The binder, a nanobody, covers a surface of a DUF6968 domain-containing protein where strands, helices and loops meet, mixing charged side chains with exposed aromatic and aliphatic ones.

Target sequence: MPGSRFLSGSDAMIILTHRLRLQSPQGERAIEIAIHQPEPDDRCWTCAYSIGWPDRTRKSQAYGLDALQALVMALQKIGSEIYTSDHHRSGSLRAEGDERGYGFPVPQGLKDMVIGSDADLV

Starting nanobody: QVQLVESGGGSVQAGGSLRLSCVASGDTLSLQIVGWFRQAPGKEREGVAALGTGDGTTYYADSVKGRFTVSLDNAKNTVYLQMNSLKPEDTALYYCAADLVFFPRVFFSKRYDYWGQGTQVTVSA

This is the structural model for those sequences.
């Protein structure tokens, strides 16, 4: 299947980590999110990330014309993955601490889904 | 998860038209861009057209501008590629692809997360 693969961002340095908490029948579990240093990729930039879901680690990447844009797009893509996940829809997923919201921006089409302080990341 | 299924390929004489469909299923609300790519025998895959699902903005490769039109039917979760004035050079396996974020100005050069299996278009002289 062309274009469909796990891109391991493990070759690039992790520059940011973020943790969410997931309530499940087996108890509370940490969900680790890692974001890797943007790197040149042909005539653009790529930014890889991973989300440590309980059943498998999701790995993917976003792109941009420069490193900053690639990072911004990766943050939005992570936000999209969180807000469209079953874990968000079931109410099982929480940020660490008292903060409502997950700390990630979302693409324009998903802004109506955001909760808590994520509304401030417009 | 998202699945993409293309249809509408076939054989046509030069100057003719075909309409390709890409039906998305699964978690389709997360999709922010849908693109059409093609690969001719012995050549690298290339981007053809793309559509941002939020604002409906469309993008086209220079080789197809004015001949191809991409559009979205939200009610059917279907993206169409209308191909007019077809040329033998348009003969290829056409793929639908989609991703969870919109990639400004790089939408043809990079790998999307989700791909269909492709539909063949053959244009005879």
């Amino acid at each position: 299947m062309p274009g469909s693969r796990f891109l391991s961002g493990s070759d690039a340095m992790i520059i940011l980590t973020h943790r969410l908490r997931l309530q499940s029948p087996q108890g509370e579990r940490a969900i680790e999110i890692a974001i890797h240093q943007p790197e040149p990729d042909d005539r653009c930039w790529t930014c890889a990330y991973s989300i440590g879901w309980p059943d498998r680690t999701r790995k993917s990447q976003a792109y941009g014309l420069d490193a900053l844009q690639a990072l911004v797009m990766a943050l939005q893509k992570i936000g999209s993955e969180i807000y469209t996940s079953d874990h968000h829809r079931s109410g099982s997923l929480r940020a660490e601490g008292d903060e409502r919201g997950y700390g990630f921006p979302v693409p324009q089409g998903l802004k109506d889904m955001v909760i808590g302080s994520d509304a401030d990341l417009v | 998860q998202v699945q993409l299924v293309e249809s509408g390929g076939g054989s046509v004489q030069a100057g003719g038209s075909l309409r390709l469909s890409c039906v998305a299923s699964g978690d389709t609300l997360s999709l922010q861009i849908v693109g059409w790519f093609r690969q001719a025998p012995g050549k690298e895959r290339e981007g053809v057209a793309a559509l941002g699902t939020g604002d409906g903005t469309t993008y086209y490769a220079d080789s197809v501008k004015g001949r191809f039109t991409v559009s979205l039917d939200n009610a059917k979760n279907t993206v169409y590629l209308q191909m007019n004035s077809l040329k033998p050079e348009d003969t290829a396996l056409y793929y639908c692809a989609a991703d969870l974020v919109f990639f400004p100005r790089v939408f043809f050069s990079k790998r999307y997360d989700y791909w269909g299996q492709g539909t063949q278009v053959t244009v005879s002289a």

Every structure and outcome here is computed, with a modelled interface standing in for an experiment. Residues are numbered sequentially along each chain, not by an antibody scheme. Mutations are always in the binder, and each trial is made on the baseline, the best design so far.

Trial 1 is L29->I/K110->R. In CDR1, L29 grazes target L110; in CDR3, K110 forms a salt bridge with target D41 and rests against C44 and Y63. What is the predicted effect on binding?

Prediction: Positive, and both mutations enter the baseline. I29 remains peripheral, while R110 keeps the packing without the salt bridge. Binder R111 gains a backbone hydrogen bond to target Y63, and binder S30 eases off target T84. Neither mutation can be credited alone.

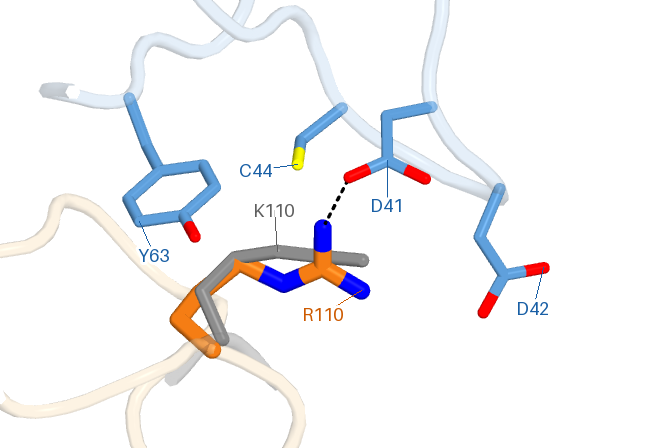
K110->R beside target D41, D42, C44 and Y63, with the old side chain gray, the new one orange and target residues blue. Only one of the repeated predictions is pictured each time, with dashes for its possible hydrogen bonds; a bond that most other predictions lack is treated as absent in the text.

Trial 2 is L100->D, at a CDR3 leucine lying against target K77 and E81. True or false: this is expected to favor binding.

Prediction: False; it strongly disfavors binding. No reliable pose emerges. Aspartate probably removes useful nonpolar contact while bringing a negative charge near target E81.

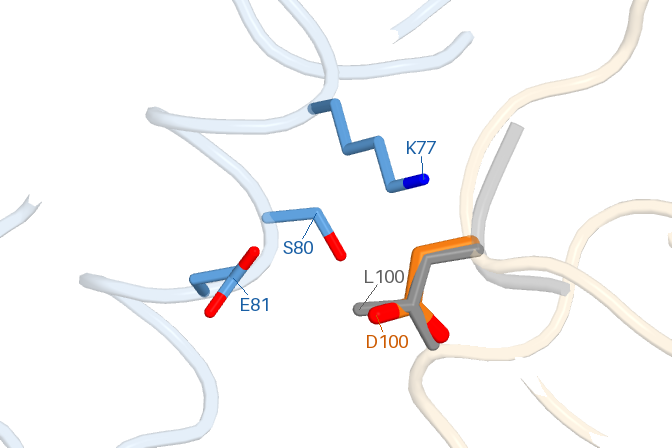
L100->D with target K77, S80 and E81.

Trial 3 is R110->Y, replacing an arginine that leans on target C44 and Y63. How does this affect modelled recognition of the target?

Prediction: Recognition looks essentially the same, so R110 stays. Tyrosine retains only target Y63, while binder I29 and V106 pick up target L110 and L65, respectively. A positive charge seems dispensable here.

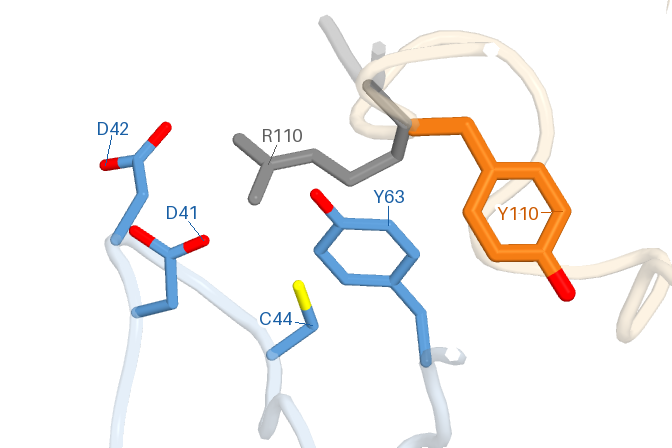
R110->Y with target D41, D42, C44 and Y63.

Trial 4 is D113->Y. This CDR3 aspartate makes salt bridges with target R58 and K77 and a hydrogen bond to S60. Is the mutation neutral for predicted binding?

Prediction: No, it is highly detrimental. The binder cannot be placed with confidence, plausibly because a bulky, uncharged ring cannot replace a carboxylate between two positive groups.

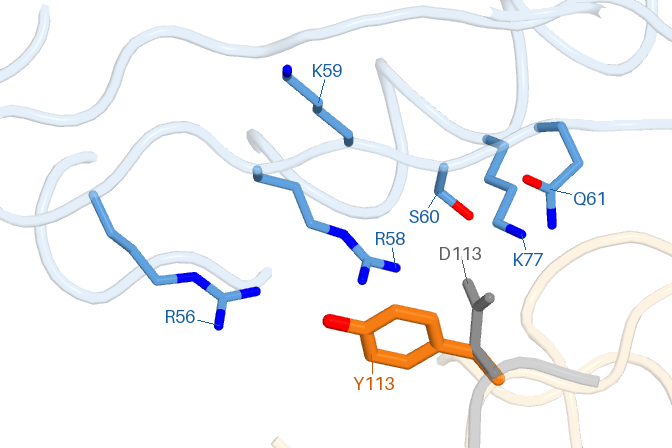
D113->Y, laid onto the baseline pose, with nearby target residues including R58, S60 and K77.

Trial 5 is S30->P/D113->T. S30 in CDR1 brushes target S80, T84 and L110, while D113 engages target R58, S60 and K77. With only these differences, would predicted binding remain the same?

Prediction: No, it would decrease. The binder adopts a different pose, with P30 against target R5, C44 and Y63, and T113 just reaching target L65. Losing the salt bridges is a likely cause, though proline may contribute.

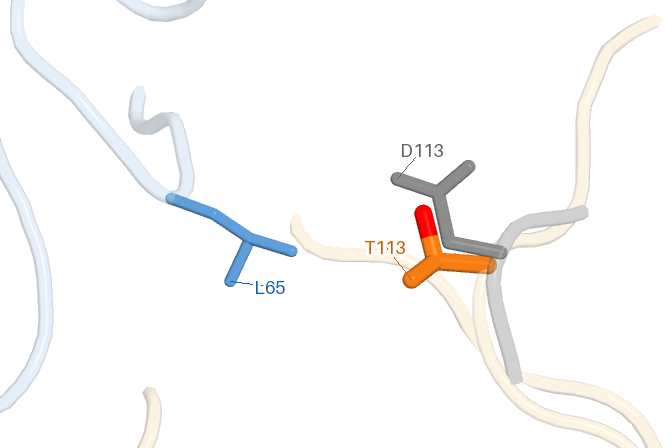
D113->T near target L65, with the old binder laid onto the new pose.

Trial 6 is V101->I, at a CDR3 valine resting on target K77. What is the expected effect on binding?

Prediction: Neutral, and valine stays. The larger side chain also reaches target A62 and M73, but the pose shifts and binder D113 approaches the like charge of target E81. Repulsion may offset the added packing.

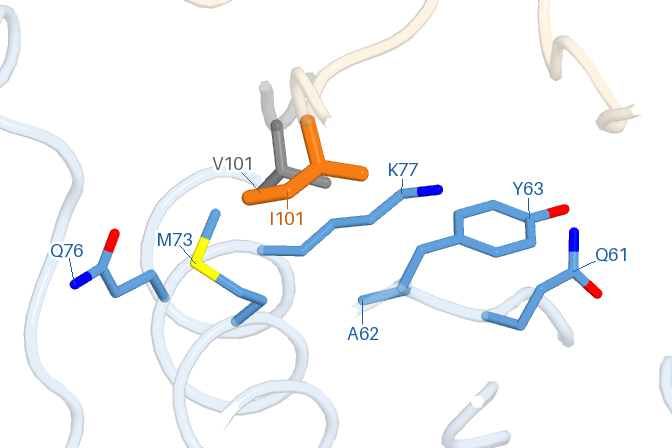
V101->I among target Q61, A62, Y63, M73, Q76 and K77.

Trial 7 is R110->K/Y114->V, both in CDR3. R110 sits against target C44 and Y63, and Y114 skims target R58. True or false: the pair is predicted to favor binding over the baseline.

Prediction: False; it disfavors binding. Neither new residue holds a consistent target contact. Binder R111 loses its backbone hydrogen bond to target Y63, and binder D113 nears target E81. These changes may outweigh new packing by binder F103 and V106, but the two mutations' shares are unresolved.

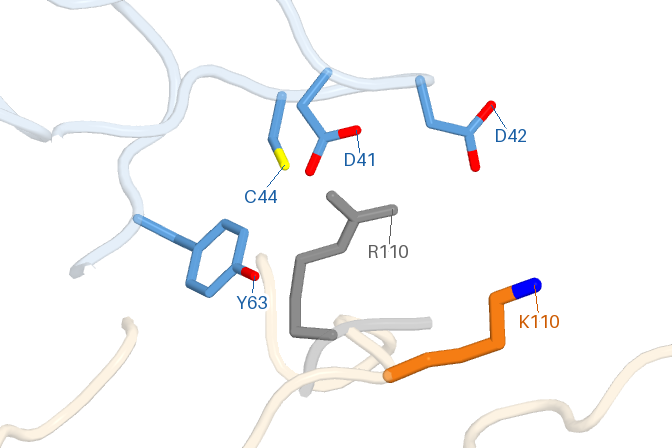
R110->K with target D41, D42, C44 and Y63.

Trial 8 is D113->L, at the aspartate linked to target R58, S60 and K77. What happens to modelled recognition?

Prediction: Recognition suffers badly, and no dependable pose is found. Leucine branches like aspartate but offers neither charge nor side-chain hydrogen bonds, suggesting that shape alone is insufficient.

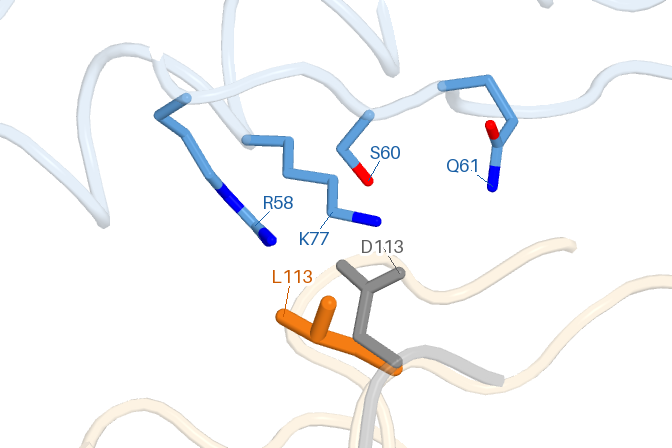
D113->L, laid onto the baseline pose, with target R58, S60, Q61 and K77.

Trial 9 is S30->A, at the serine lightly touching target S80, T84 and L110. Is this neutral as far as predicted binding goes?

Prediction: No, it is beneficial, and A30 joins the baseline. Alanine settles against target L110, a nonpolar neighbor that may suit it better than serine. Farther away, binder P104 meets target Y63, and binder R105 and R110 hydrogen-bond to the backbones of target R43 and D41, respectively.

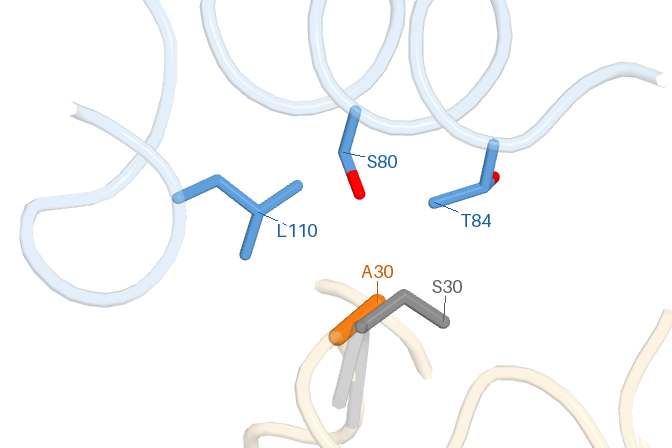
S30->A with target S80, T84 and L110.

Trial 10 is R105->F. This CDR3 arginine hydrogen-bonds to the backbone of target R43 and lies against L65. If nothing else differed, would computed binding stay the same?

Prediction: Yes, about the same, and R105 stays. Phenylalanine keeps target L65 but cannot make the hydrogen bond. Binder F103 gains packing while binder A30 and P104 lose some, apparently an even trade.

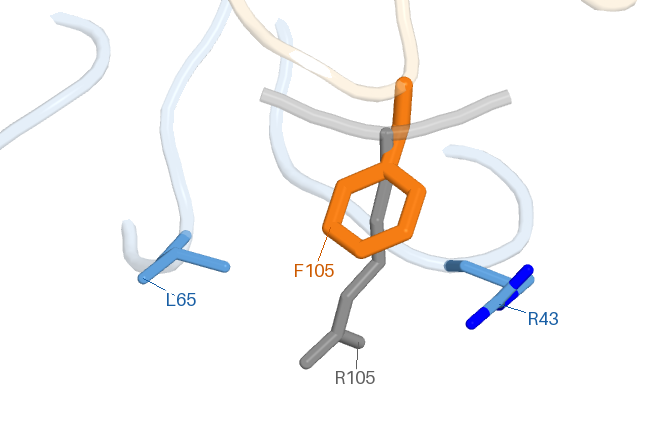
R105->F with target R43 and L65.

Trial 11 is R111->G. This CDR3 arginine touches and hydrogen-bonds to target Q61, and also makes a backbone hydrogen bond to target Y63. What is the modelled effect on binding?

Prediction: Positive, and G111 is carried forward. Glycine hardly reaches target Y63, but the pose shifts: binder V101 gains target Q76, and binder F103 gains target C44 and G64, while some other packing is lost. Removing the long, charged side chain may let the loop settle more favorably.

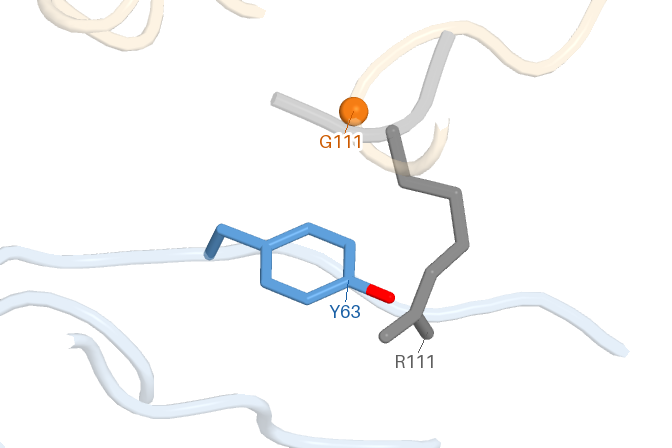
R111->G near target Y63, with the old binder laid onto the new pose.

Trial 12 makes D113->L on this baseline, where the aspartate still bonds with target R58, S60 and K77. True or false: the mutation is expected to favor binding here.

Prediction: False; it strongly disfavors binding. Leucine lies against target R58, K77 and E81, and contacts rearrange elsewhere, with binder F103 leaving target C44 and G64. Nonpolar contact apparently cannot repay the lost salt bridges and hydrogen bond.

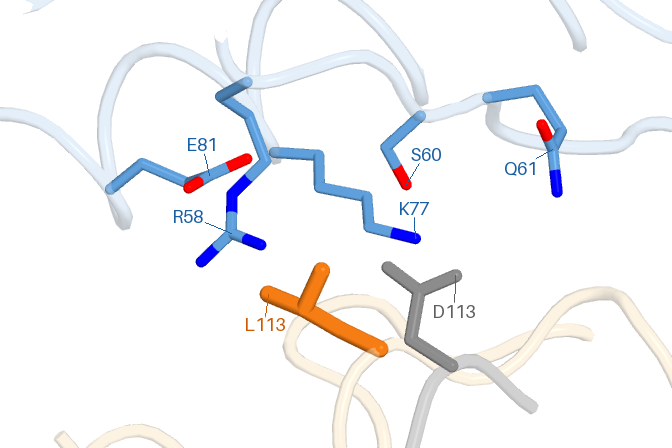
D113->L with target R58, S60, Q61, K77 and E81.

Trial 13 is R110->L/D113->E. R110 now forms salt bridges with target D41 and D42 and leans on Y63; D113 holds target R58, S60 and K77. How does predicted recognition respond?

Prediction: Recognition suffers greatly. E113 preserves the aspartate's bonds, and binder L110 contacts target C44, Y63 and G64. However, the pose shifts, and binder D27 loses target T84 and its salt bridge with R89, although other CDR1 residues gain contacts. The longer acid, the missing arginine charge or both could be responsible.

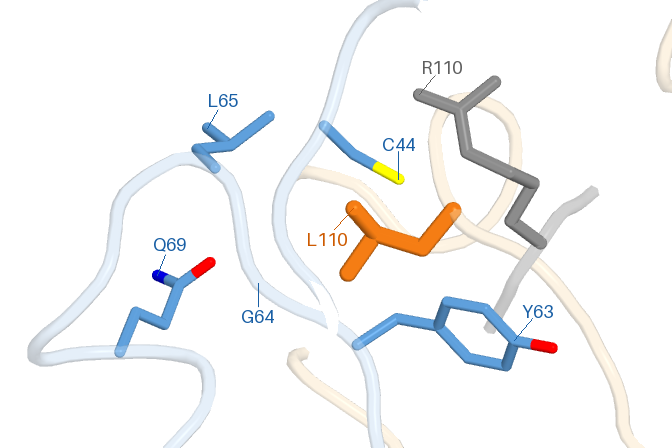
R110->L with target C44, Y63, G64, L65 and Q69, the old binder laid onto the new pose.

Trial 14 is L100->Y/F108->L, both in CDR3. L100 rests on target K77 and E81, and F108 on target D42, C44 and Y63. Is the pair neutral for modelled binding?

Prediction: Yes, neutral, so the baseline stands. Y100 contacts target S80 and E81, L108 keeps target Y63, and binder R110 loses its salt bridge with target D42. Other large, mostly nonpolar residues seem tolerable here, at least together.

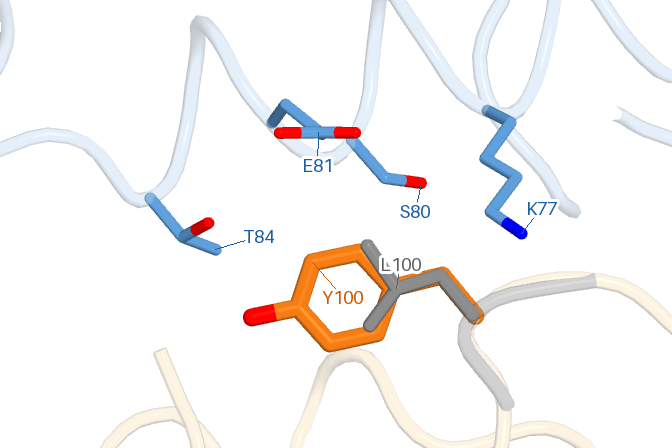
L100->Y with target K77, S80, E81 and T84.

Trial 15 is F108->S, at the ring covering target D42, C44 and Y63. With this as the only difference, would predicted binding remain the same?

Prediction: No, it would decrease. Serine makes no lasting target contact, and binder R105 loses its salt bridge and hydrogen bond to target D42, although it and binder P104 gain packing elsewhere. Given the tolerance for leucine, nonpolar bulk probably matters more than aromaticity.

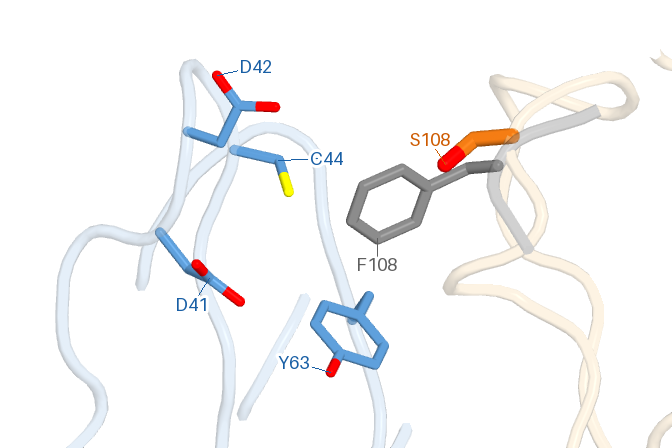
F108->S with target D41, D42, C44 and Y63.

Trial 16 is F102->R/G111->Q. These CDR3 residues only graze target M73 and Y63, respectively. What verdict describes the predicted effect on binding?

Prediction: Neutral, and neither is kept. R102 still just brushes target M73, and Q111 skims target Y63 and K77. Both positions seem peripheral, so the earlier gain at 111 may owe more to removing arginine than to glycine itself.

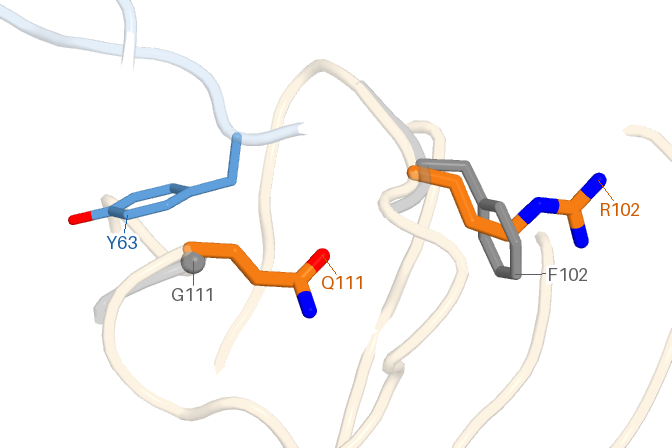
G111->Q and F102->R with target Y63.

The best design carries L29->I/S30->A/K110->R/R111->G. It is predicted to bind far better than the starting nanobody, with a confidently modelled interface.

Final sequence: QVQLVESGGGSVQAGGSLRLSCVASGDTIALQIVGWFRQAPGKEREGVAALGTGDGTTYYADSVKGRFTVSLDNAKNTVYLQMNSLKPEDTALYYCAADLVFFPRVFFSRGYDYWGQGTQVTVSA

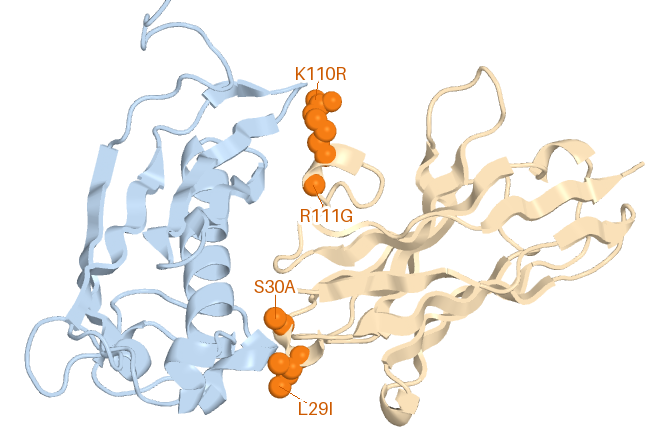
The final complex, with the target pale blue, the binder pale orange and side chains that differ from the start as orange spheres.

The predictions favor an interface carried by CDR3, above all by aspartate at 113 facing target R58, S60 and K77, with binder D99 also pairing with that lysine. Nonpolar side chains at binder 100 and 101 suit the target helix around Q76, K77 and E81, while binder F103 and a bulky hydrophobe at 108 cover the patch around target C44 and Y63. Arginines at binder 105 and 110 complement the acidic patch of target D41 and D42, though an aromatic replacement at either is tolerated on earlier baselines. In CDR1, binder D27 pairs with target R89, binder I29 meets target L110, and alanine is favored over serine at 30. At binder 111, glycine is favored over arginine.

The predictions argue against an uncharged residue at binder 113, aspartate at 100 and serine at 108. Even glutamate at 113 deserves caution, although it is tested only alongside R110->L.